Interviewer: The target is a DUF1272 domain-containing protein from Gluconacetobacter.

Target sequence: MLEMRPNCECCDRDLPPSDMGALICSFECTFCVSCAENRLGGRCPNCGGNLVARPTRADHFLEKSPASTTRVLKPEGCAPSFG

Starting minibinder: PKWKLKLYEGENGKYARVYYKGEKSFLLFYDKNGKPKIEKMADSDAPPLSEEEKRAIFAEFKALQ

Predicted complex (target, then binder):
Amino acid sequence: MLEMRPNCECCDRDLPPSDMGALICSFECTFCVSCAENRLGGRCPNCGGNLVARPTRADHFLEKSPASTTRVLKPEGCAPSFG
Amino acid sequence: PKWKLKLYEGENGKYARVYYKGEKSFLLFYDKNGKPKIEKMADSDAPPLSEEEKRAIFAEFKALQ
């Protein structure tokens, strides 16, 4: 089952399941669109694969299969923020 | 103090958000060498922290471990 993670690994921005600005790699590492563009150049720093838009999960399925609460923060894998 | 910490348990260890004057302003985390780091969040307007402020924030973070 696709793991829906709670935050951007670069900047810690919350990315709840309804947020359309979350991108994932094939291993489900999760980043916000700003960091994917500005700090990662569209590639996952963990596996090197491309980043694609995370699909949404319908609300009634979120009740049965909730998003992960496990937070991953690895700013050092991401290019420095410019502001 | 002008700041407060909110702790989080991350998969790679504990980290914190620093709320400066009530505004989410900085991230506080350990680097891969175990050294504490602080980064300003991209959407924050907070001023740079003084060295005294950084020292106090790091001390509180370590004490909460």
């Amino acid at each position: 089952m696709l793991e829906m993670r709670p935050n951007c690994e670069c900047c810690d921005r919350d990315l709840p399941p309804s947020d359309m600005g979350a991108l994932i790699c094939s291993f489900e590492c999760t980043f916000c669109v700003s960091c994917a563009e500005n700090r990662l150049g569209g590639r996952c720093p963990n596996c090197g694969g491309n980043l694609v838009a995370r699909p949404t999960r319908a609300d009634h399925f979120l009740e049965k299969s909730p998003a992960s609460t496990t937070r991953v923060l690895k700013p050092e894998g991401c290019a420095p923020s410019f502001g | 103090p002008k700041w407060k910490l909110k702790l989080y348990e991350g998969e790679n260890g504990k980290y914190a958000r620093v709320y400066y004057k009530g505004e989410k302003s900085f991230l506080l985390f350990y680097d891969k060498n175990g050294k504490p780091k602080i980064e300003k969040m991209a959407d924050s307007d907070a001023p740079p922290l003084s060295e005294e402020e950084k020292r106090a924030i790091f001390a509180e973070f370590k004490a909460l471990q």

All structures and binding effects here are computed, not measured, and may be mistaken.

The first step is Phe61 to Trp, in the binder's helix. What happens?

Designer: The design ranks better, so Trp61 is kept. Neither ring makes a lasting contact with the target. Elsewhere, binder Asn12 gains a hydrogen bond to the backbone of target Leu73, and binder Phe29 replaces Asp31 against target Glu76. These distant shifts offer no clear explanation.

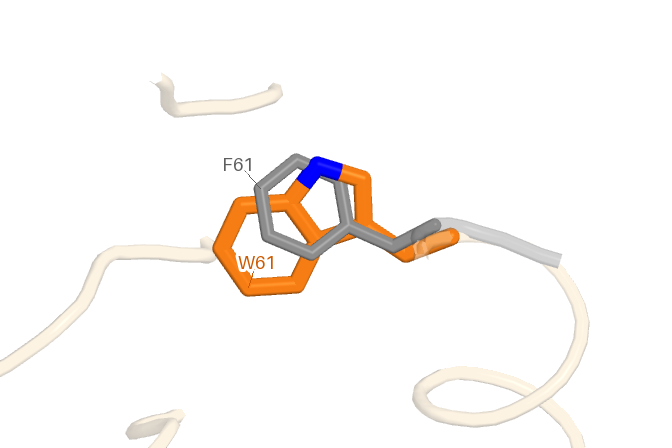
Phe61 to Trp, with the old side chain gray and the new one orange; target residues, blue in close-ups, are too distant to appear. Here and below, any dashes link polar atoms that lie close in one sampled model; some don't hold up in repeat predictions, and the text doesn't count them.

Interviewer: What about Glu39 to Leu, on the binder's fourth strand?

Designer: Predicted affinity increases, and Leu39 stays. The glutamate's salt bridge with target Arg39 disappears, and the leucine only grazes target Pro75. Binder Lys24 gains a hydrogen bond to the backbone of target Cys11, so the benefit may be indirect.

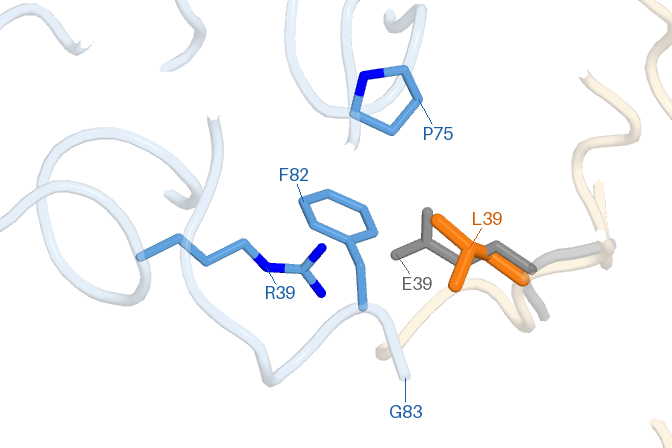
Glu39 to Leu, with target Arg39, Pro75, Phe82 and Gly83.

Interviewer: And Lys24 to Gln, on the third strand?

Designer: It ranks worse, so Lys24 remains. Both residues bond to the backbone of target Cys11. New packing appears against target Cys11, Arg39 and Pro75, but binder Tyr8, Glu11 and Leu27 lose their packing against target Arg71, Val72 and Asp12, respectively. That seems a poor exchange.

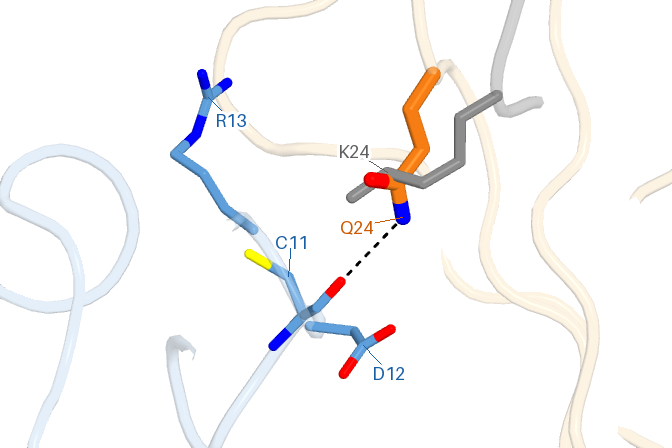
Lys24 to Gln, with target Cys11, Asp12 and Arg13.

Interviewer: How does Arg17 to Tyr fare, on the second strand?

Designer: Far worse, and it is dropped. The arginine forms salt bridges with target Asp12 and Asp14 and a hydrogen bond to the Asp12 backbone. The tyrosine variant cannot be placed reliably on the target, plausibly because a neutral ring cannot replace a positive charge beside two carboxylates.

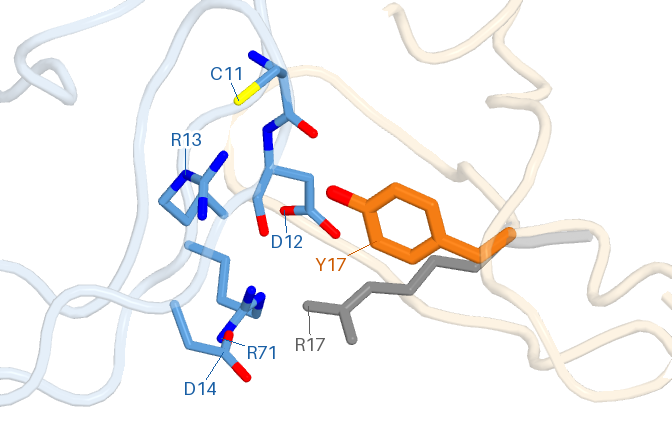
Arg17 to Tyr, overlaid on the earlier design's pose, with target Asp12, Asp14 and Arg71.

Interviewer: On the same strand, what does Tyr15 to His do?

Designer: Computed binding goes down sharply, so Tyr15 stays. The tyrosine hydrogen-bonds to target Asp12 and Arg71 while resting against Asp12 and Leu73. With histidine, no dependable binding arrangement emerges. Its shorter side chain may be unable to reach the same partners.

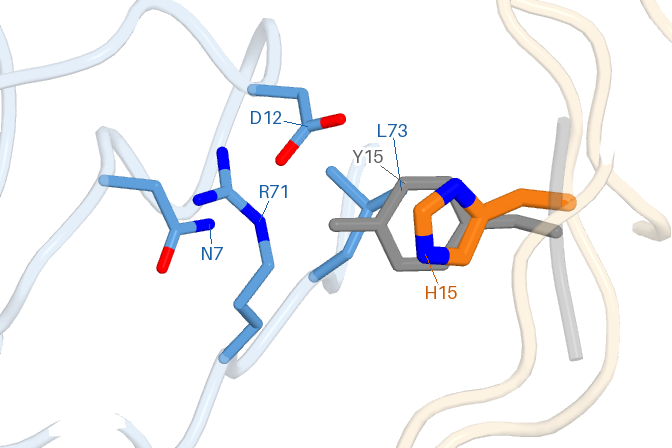
Tyr15 to His, with target Asn7, Asp12, Arg71 and Leu73.

Interviewer: And Tyr8 to Gln, on the first strand?

Designer: The modelled interaction gets weaker, and Tyr8 is retained. Its ring lies against target Arg71, which glutamine hardly reaches. The hydrogen bond to the backbone of target Asp12 also passes from binder Arg17 to Lys24, and binder Met41 settles against target Cys11. An aromatic face probably supports the target arginine better than a flexible amide does.

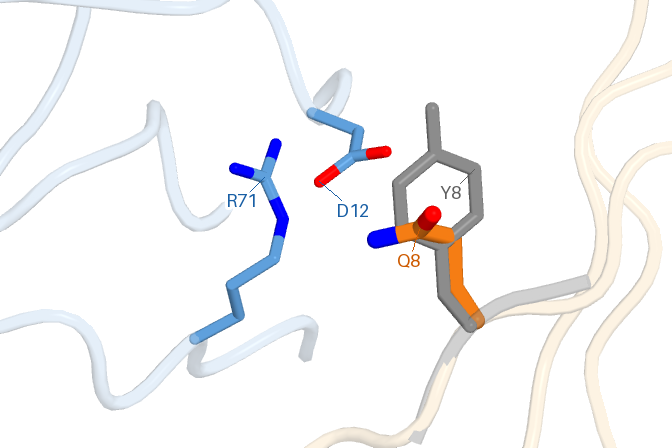
Tyr8 to Gln, with target Asp12 and Arg71.

Interviewer: What comes of Met41 to Ser, in a binder loop?

Designer: The ranking is about the same, and the best design so far keeps Met41. Methionine only brushes target Cys11 and serine has no persistent contact, so there seems little to lose.

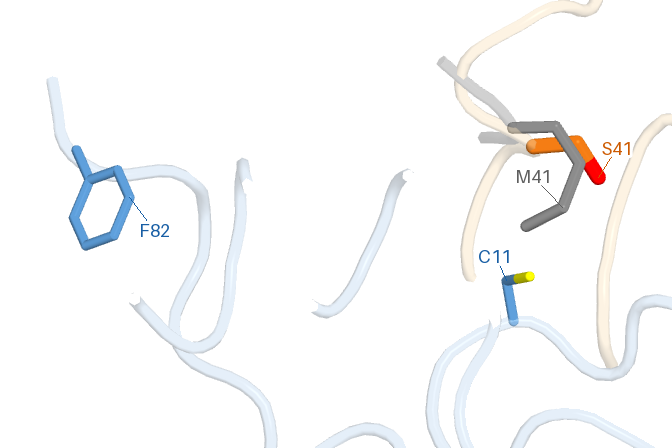
Met41 to Ser, with target Cys11 and Phe82.

Interviewer: This step pairs Phe29 to Tyr with Asp31 to Leu, both on the third strand. What is the result?

Designer: Computed binding goes up, and both edits carry forward. Tyr29 preserves the ring's packing against target Pro75 and Glu76 and adds a hydrogen bond to Glu76. Asp31 holds a negative charge near that same glutamate, whereas Leu31 offers neutral packing. Binder Lys37 also gains a salt bridge with it. The surroundings look better suited to an acidic residue, though this step cannot separate the two edits.

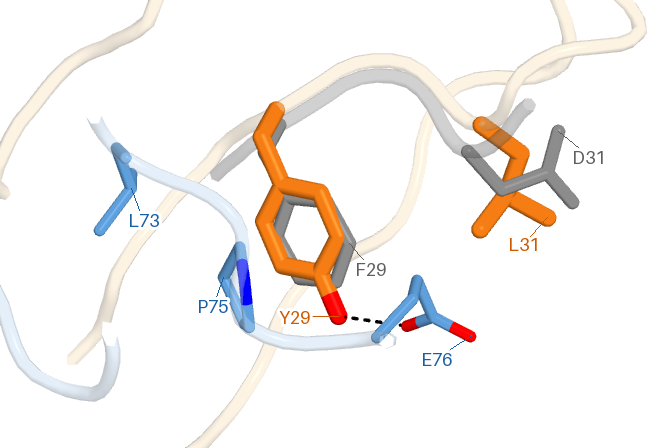
Phe29 to Tyr and Asp31 to Leu, with target Leu73, Pro75 and Glu76.

Interviewer: How about Glu11 to Lys, in the loop after the binder's first strand?

Designer: The modelled interaction gets stronger, and Lys11 joins the best design so far. Either residue sits against target Thr70 and Val72 and makes a main-chain hydrogen bond with the backbone of target Arg71. The charge reversal may matter, but the contacts do not show why.

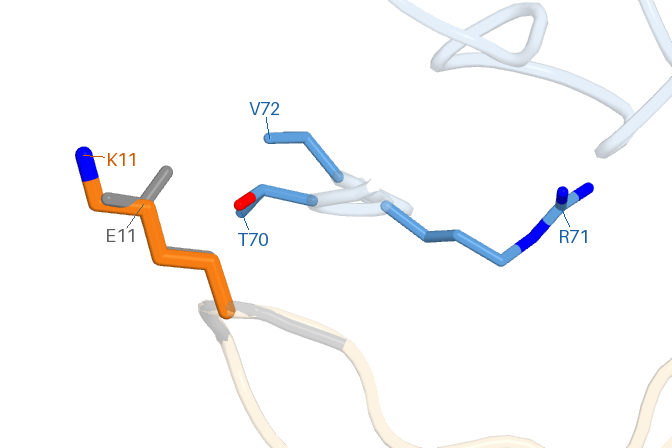
Glu11 to Lys, with target Thr70, Arg71 and Val72.

Interviewer: What happens with Tyr15 to Ser?

Designer: The design ranks far worse and is set aside. Its position on the target becomes uncertain. Serine has a hydroxyl too, but presumably cannot carry it out to target Asp12 and Arg71, and it has no ring to lay against target Leu73.

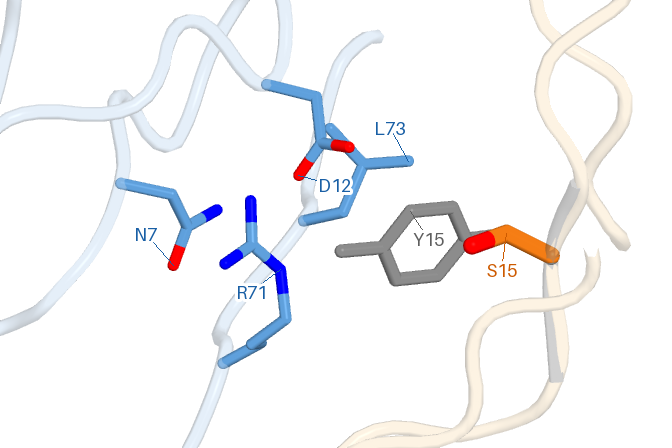
Tyr15 to Ser, overlaid on the earlier design's pose, with target Asn7, Asp12, Arg71 and Leu73.

Interviewer: And Gly10 to Ala on the first strand, together with Leu31 to Phe?

Designer: Predicted affinity decreases steeply, so neither is kept. Glycine just skims target Arg71, while alanine presses against both Arg71 and Val72. Phe31 loses the leucine's contact with target Glu76, and binder Lys11 and Asn12 come away from target Val72 and Lys74. The added methyl may displace the loop, or the larger ring may fit poorly; either or both could be responsible.

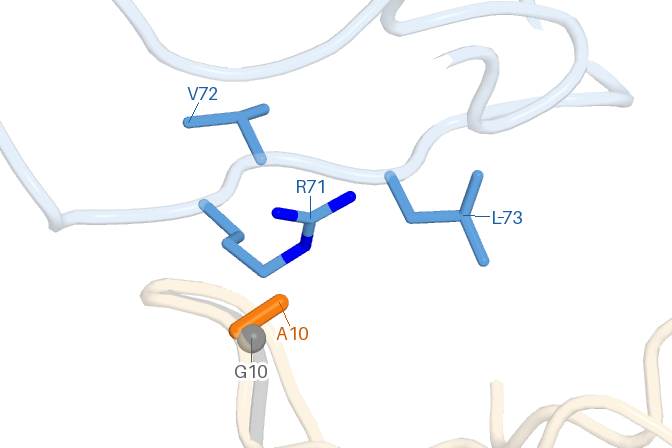
Gly10 to Ala, with target Arg71, Val72 and Leu73.

Interviewer: What does Met41 to Leu give?

Designer: Computed binding is essentially unchanged, and Met41 stays. Leucine sits more fully against target Cys11, while binder Leu27 loses its packing against target Asp12. Taken with the serine result, this suggests that position 41 contributes little.

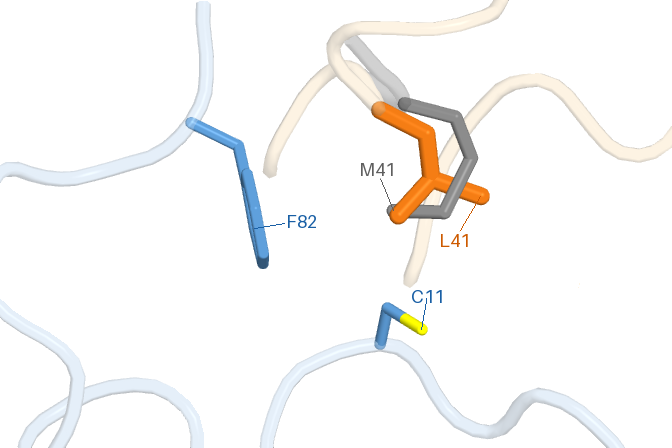
Met41 to Leu, with target Cys11 and Phe82.

Interviewer: And Asn12 to Pro, in the loop between the binder's first two strands?

Designer: That ranks worse, leaving Asn12 in place. Both residues lean on target Lys74. With proline, binder Lys11 gains a backbone hydrogen bond with target Leu73 but leaves Val72, and binder Tyr15 adds packing against target Arg71. Binder Lys24 loses its bond to target Cys11. Proline restricts the backbone, and the resulting adjustments may cost more than they return.

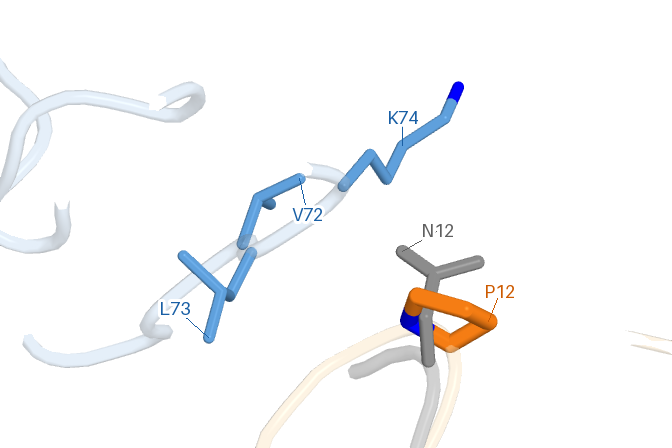
Asn12 to Pro, with target Val72, Leu73 and Lys74.

Interviewer: How does Arg17 to Gln compare with the best design so far?

Designer: The modelled interaction gets much weaker, so Arg17 remains. Glutamine manages a hydrogen bond to target Asp12, but the salt bridges with Asp12 and Asp14 are gone. Like tyrosine, it is neutral, which suggests that the positive charge is worth having even with target Arg71 close by.

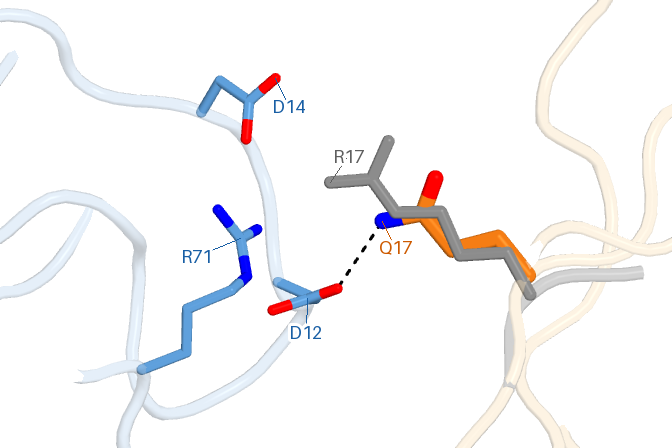
Arg17 to Gln, with target Asp12, Asp14 and Arg71.

Interviewer: What about Tyr15 to Phe?

Designer: There is a large decrease in predicted affinity, and the edit is discarded. Phenylalanine fits against target Asp12, Arg71 and Leu73, but cannot make tyrosine's hydrogen bonds to Asp12 and Arg71. Only the hydroxyl is missing. Alongside histidine and serine, this points to a need for a hydroxyl held at the full reach of the ring.

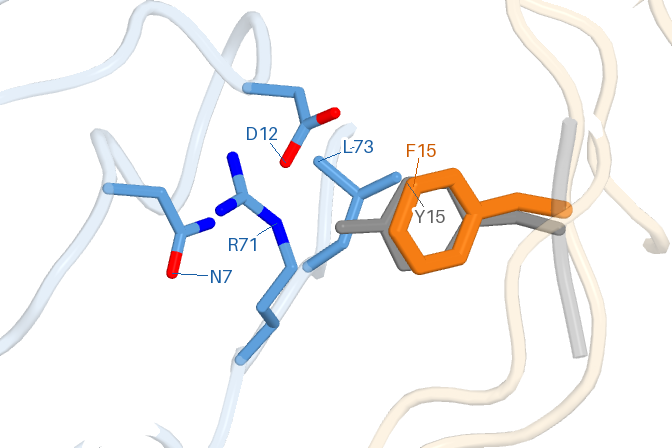
Tyr15 to Phe, with target Asn7, Asp12, Arg71 and Leu73.

Interviewer: And the binder's Lys11 to Gln?

Designer: It ranks far worse, so lysine is retained. Glutamine keeps the packing against target Thr70 and Val72 and the backbone bond with target Arg71. Lysine thus outranks both glutamate and glutamine, but the contacts leave the size of this drop unexplained.

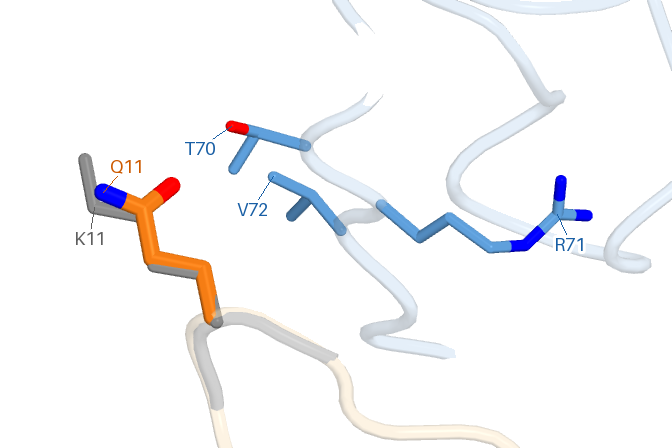
Lys11 to Gln, with target Thr70, Arg71 and Val72.

Interviewer: What follows from Ala42 to Lys, in the loop after the fourth strand?

Designer: Computed binding goes down a long way, and Ala42 stays. Alanine has no stable contact with the target. Lysine reaches a hydrogen bond with target Ser34, but brings its charge close to target Arg39. Binder Tyr15 gains packing against target Arg71, while binder Lys24 loses its bond to target Cys11. Repulsion and that loss may outweigh the new contacts.

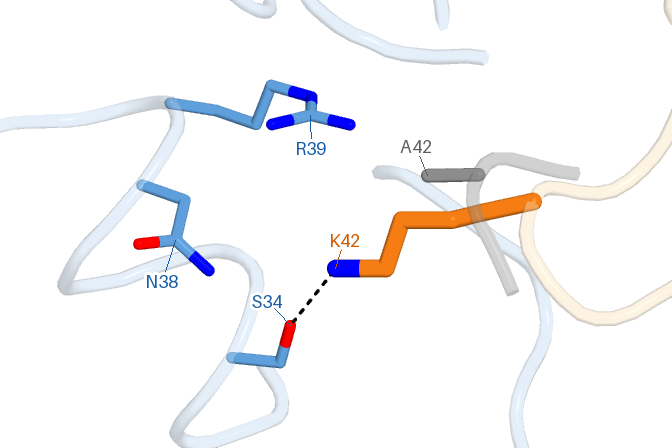
Ala42 to Lys, with target Ser34, Asn38 and Arg39.

Interviewer: How does Tyr8 to Ala turn out?

Designer: It ranks far worse and is not adopted. Alanine gives up the ring's contact with target Arg71. Binder Arg17 loses its salt bridge to target Asp14 and its bond to the Asp12 backbone, and binder Lys11 leaves target Thr70. Binder Lys24 picks up target Asp12, and binder Met41 meets target Cys11, apparently without compensating. As with glutamine here, removing the ring disturbs Arg17, so Tyr8 may help seat the wider interface.

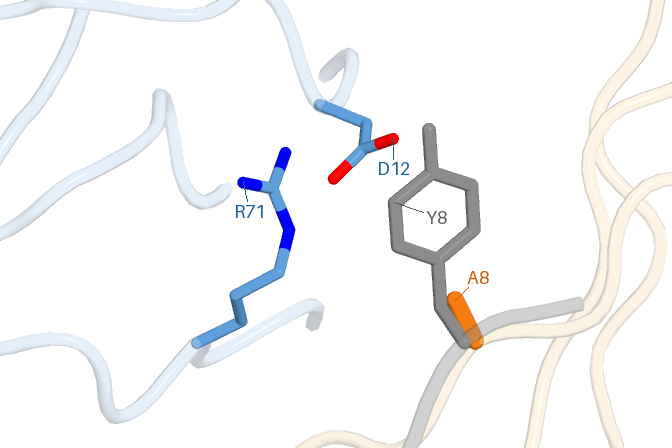
Tyr8 to Ala, with target Asp12 and Arg71.

Interviewer: And Tyr29 to Phe, with Leu31 still present?

Designer: Predicted affinity decreases, so Tyr29 is kept. The ring still rests against target Pro75 and Glu76, but the hydrogen bond to Glu76 disappears, along with binder Lys37's salt bridge to it. This isolates a contribution from the tyrosine hydroxyl, which may hold the glutamate where the lysine can reach it.

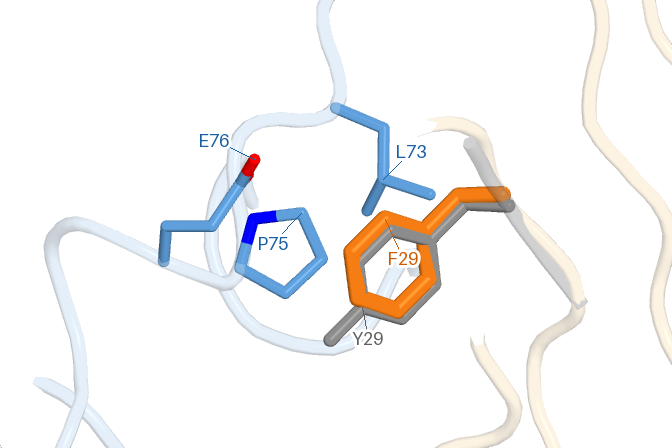
Tyr29 to Phe, with target Leu73, Pro75 and Glu76.

Interviewer: Which design is best overall?

Designer: The one combining Glu11 to Lys, Phe29 to Tyr, Asp31 to Leu, Glu39 to Leu and Phe61 to Trp. It ranks far better than the start, and its interface is predicted with confidence.

Its sequence is: PKWKLKLYEGKNGKYARVYYKGEKSFLLYYLKNGKPKILKMADSDAPPLSEEEKRAIFAEWKALQ

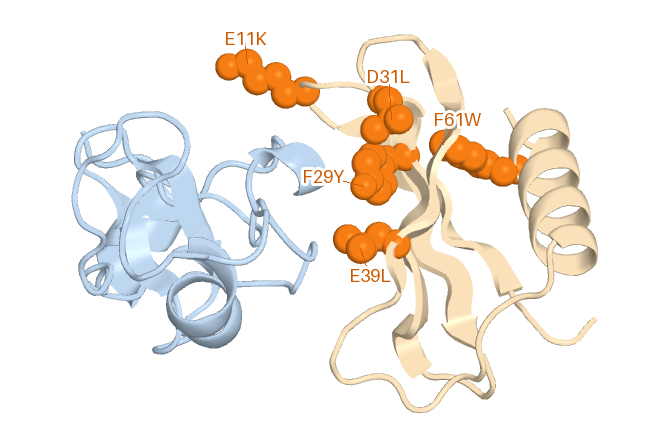
The final complex, with the target pale blue, the binder pale orange and the side chains that differ from the start as orange spheres.

Interviewer: What does this target want from a binder?

Designer: The predictions favor a precise polar fit around target Asp12, Asp14 and Arg71. On the binder, that means arginine at 17 to pair with the aspartates, tyrosine at 15 to hydrogen-bond with Asp12 and Arg71, and a tyrosine ring at 8 to lie against Arg71. Binder Leu27 adds packing nearby, and lysine is preferred to glutamine at 24, beside target Cys11.

Along target Thr70 to Lys74, they favor the binder's Lys11 and Asn12. Around target Glu76, they favor a hydroxyl-bearing ring at binder position 29, accompanied in the best design by neutral Leu31 and positive Lys37. Binder Leu39 and Trp61 are also preferred, for unclear reasons, while position 41 tolerates both serine and leucine.

They argue against neutralizing binder Arg17, removing the hydroxyl at 15 or 29, shrinking the side chain at 8 or 15, or placing glutamine at 11, proline at 12 or lysine at 42. The combination of Ala10 and Phe31 is also disfavored. Several of those variants gain contacts and still rank worse, so any new contact has to be weighed against what it displaces.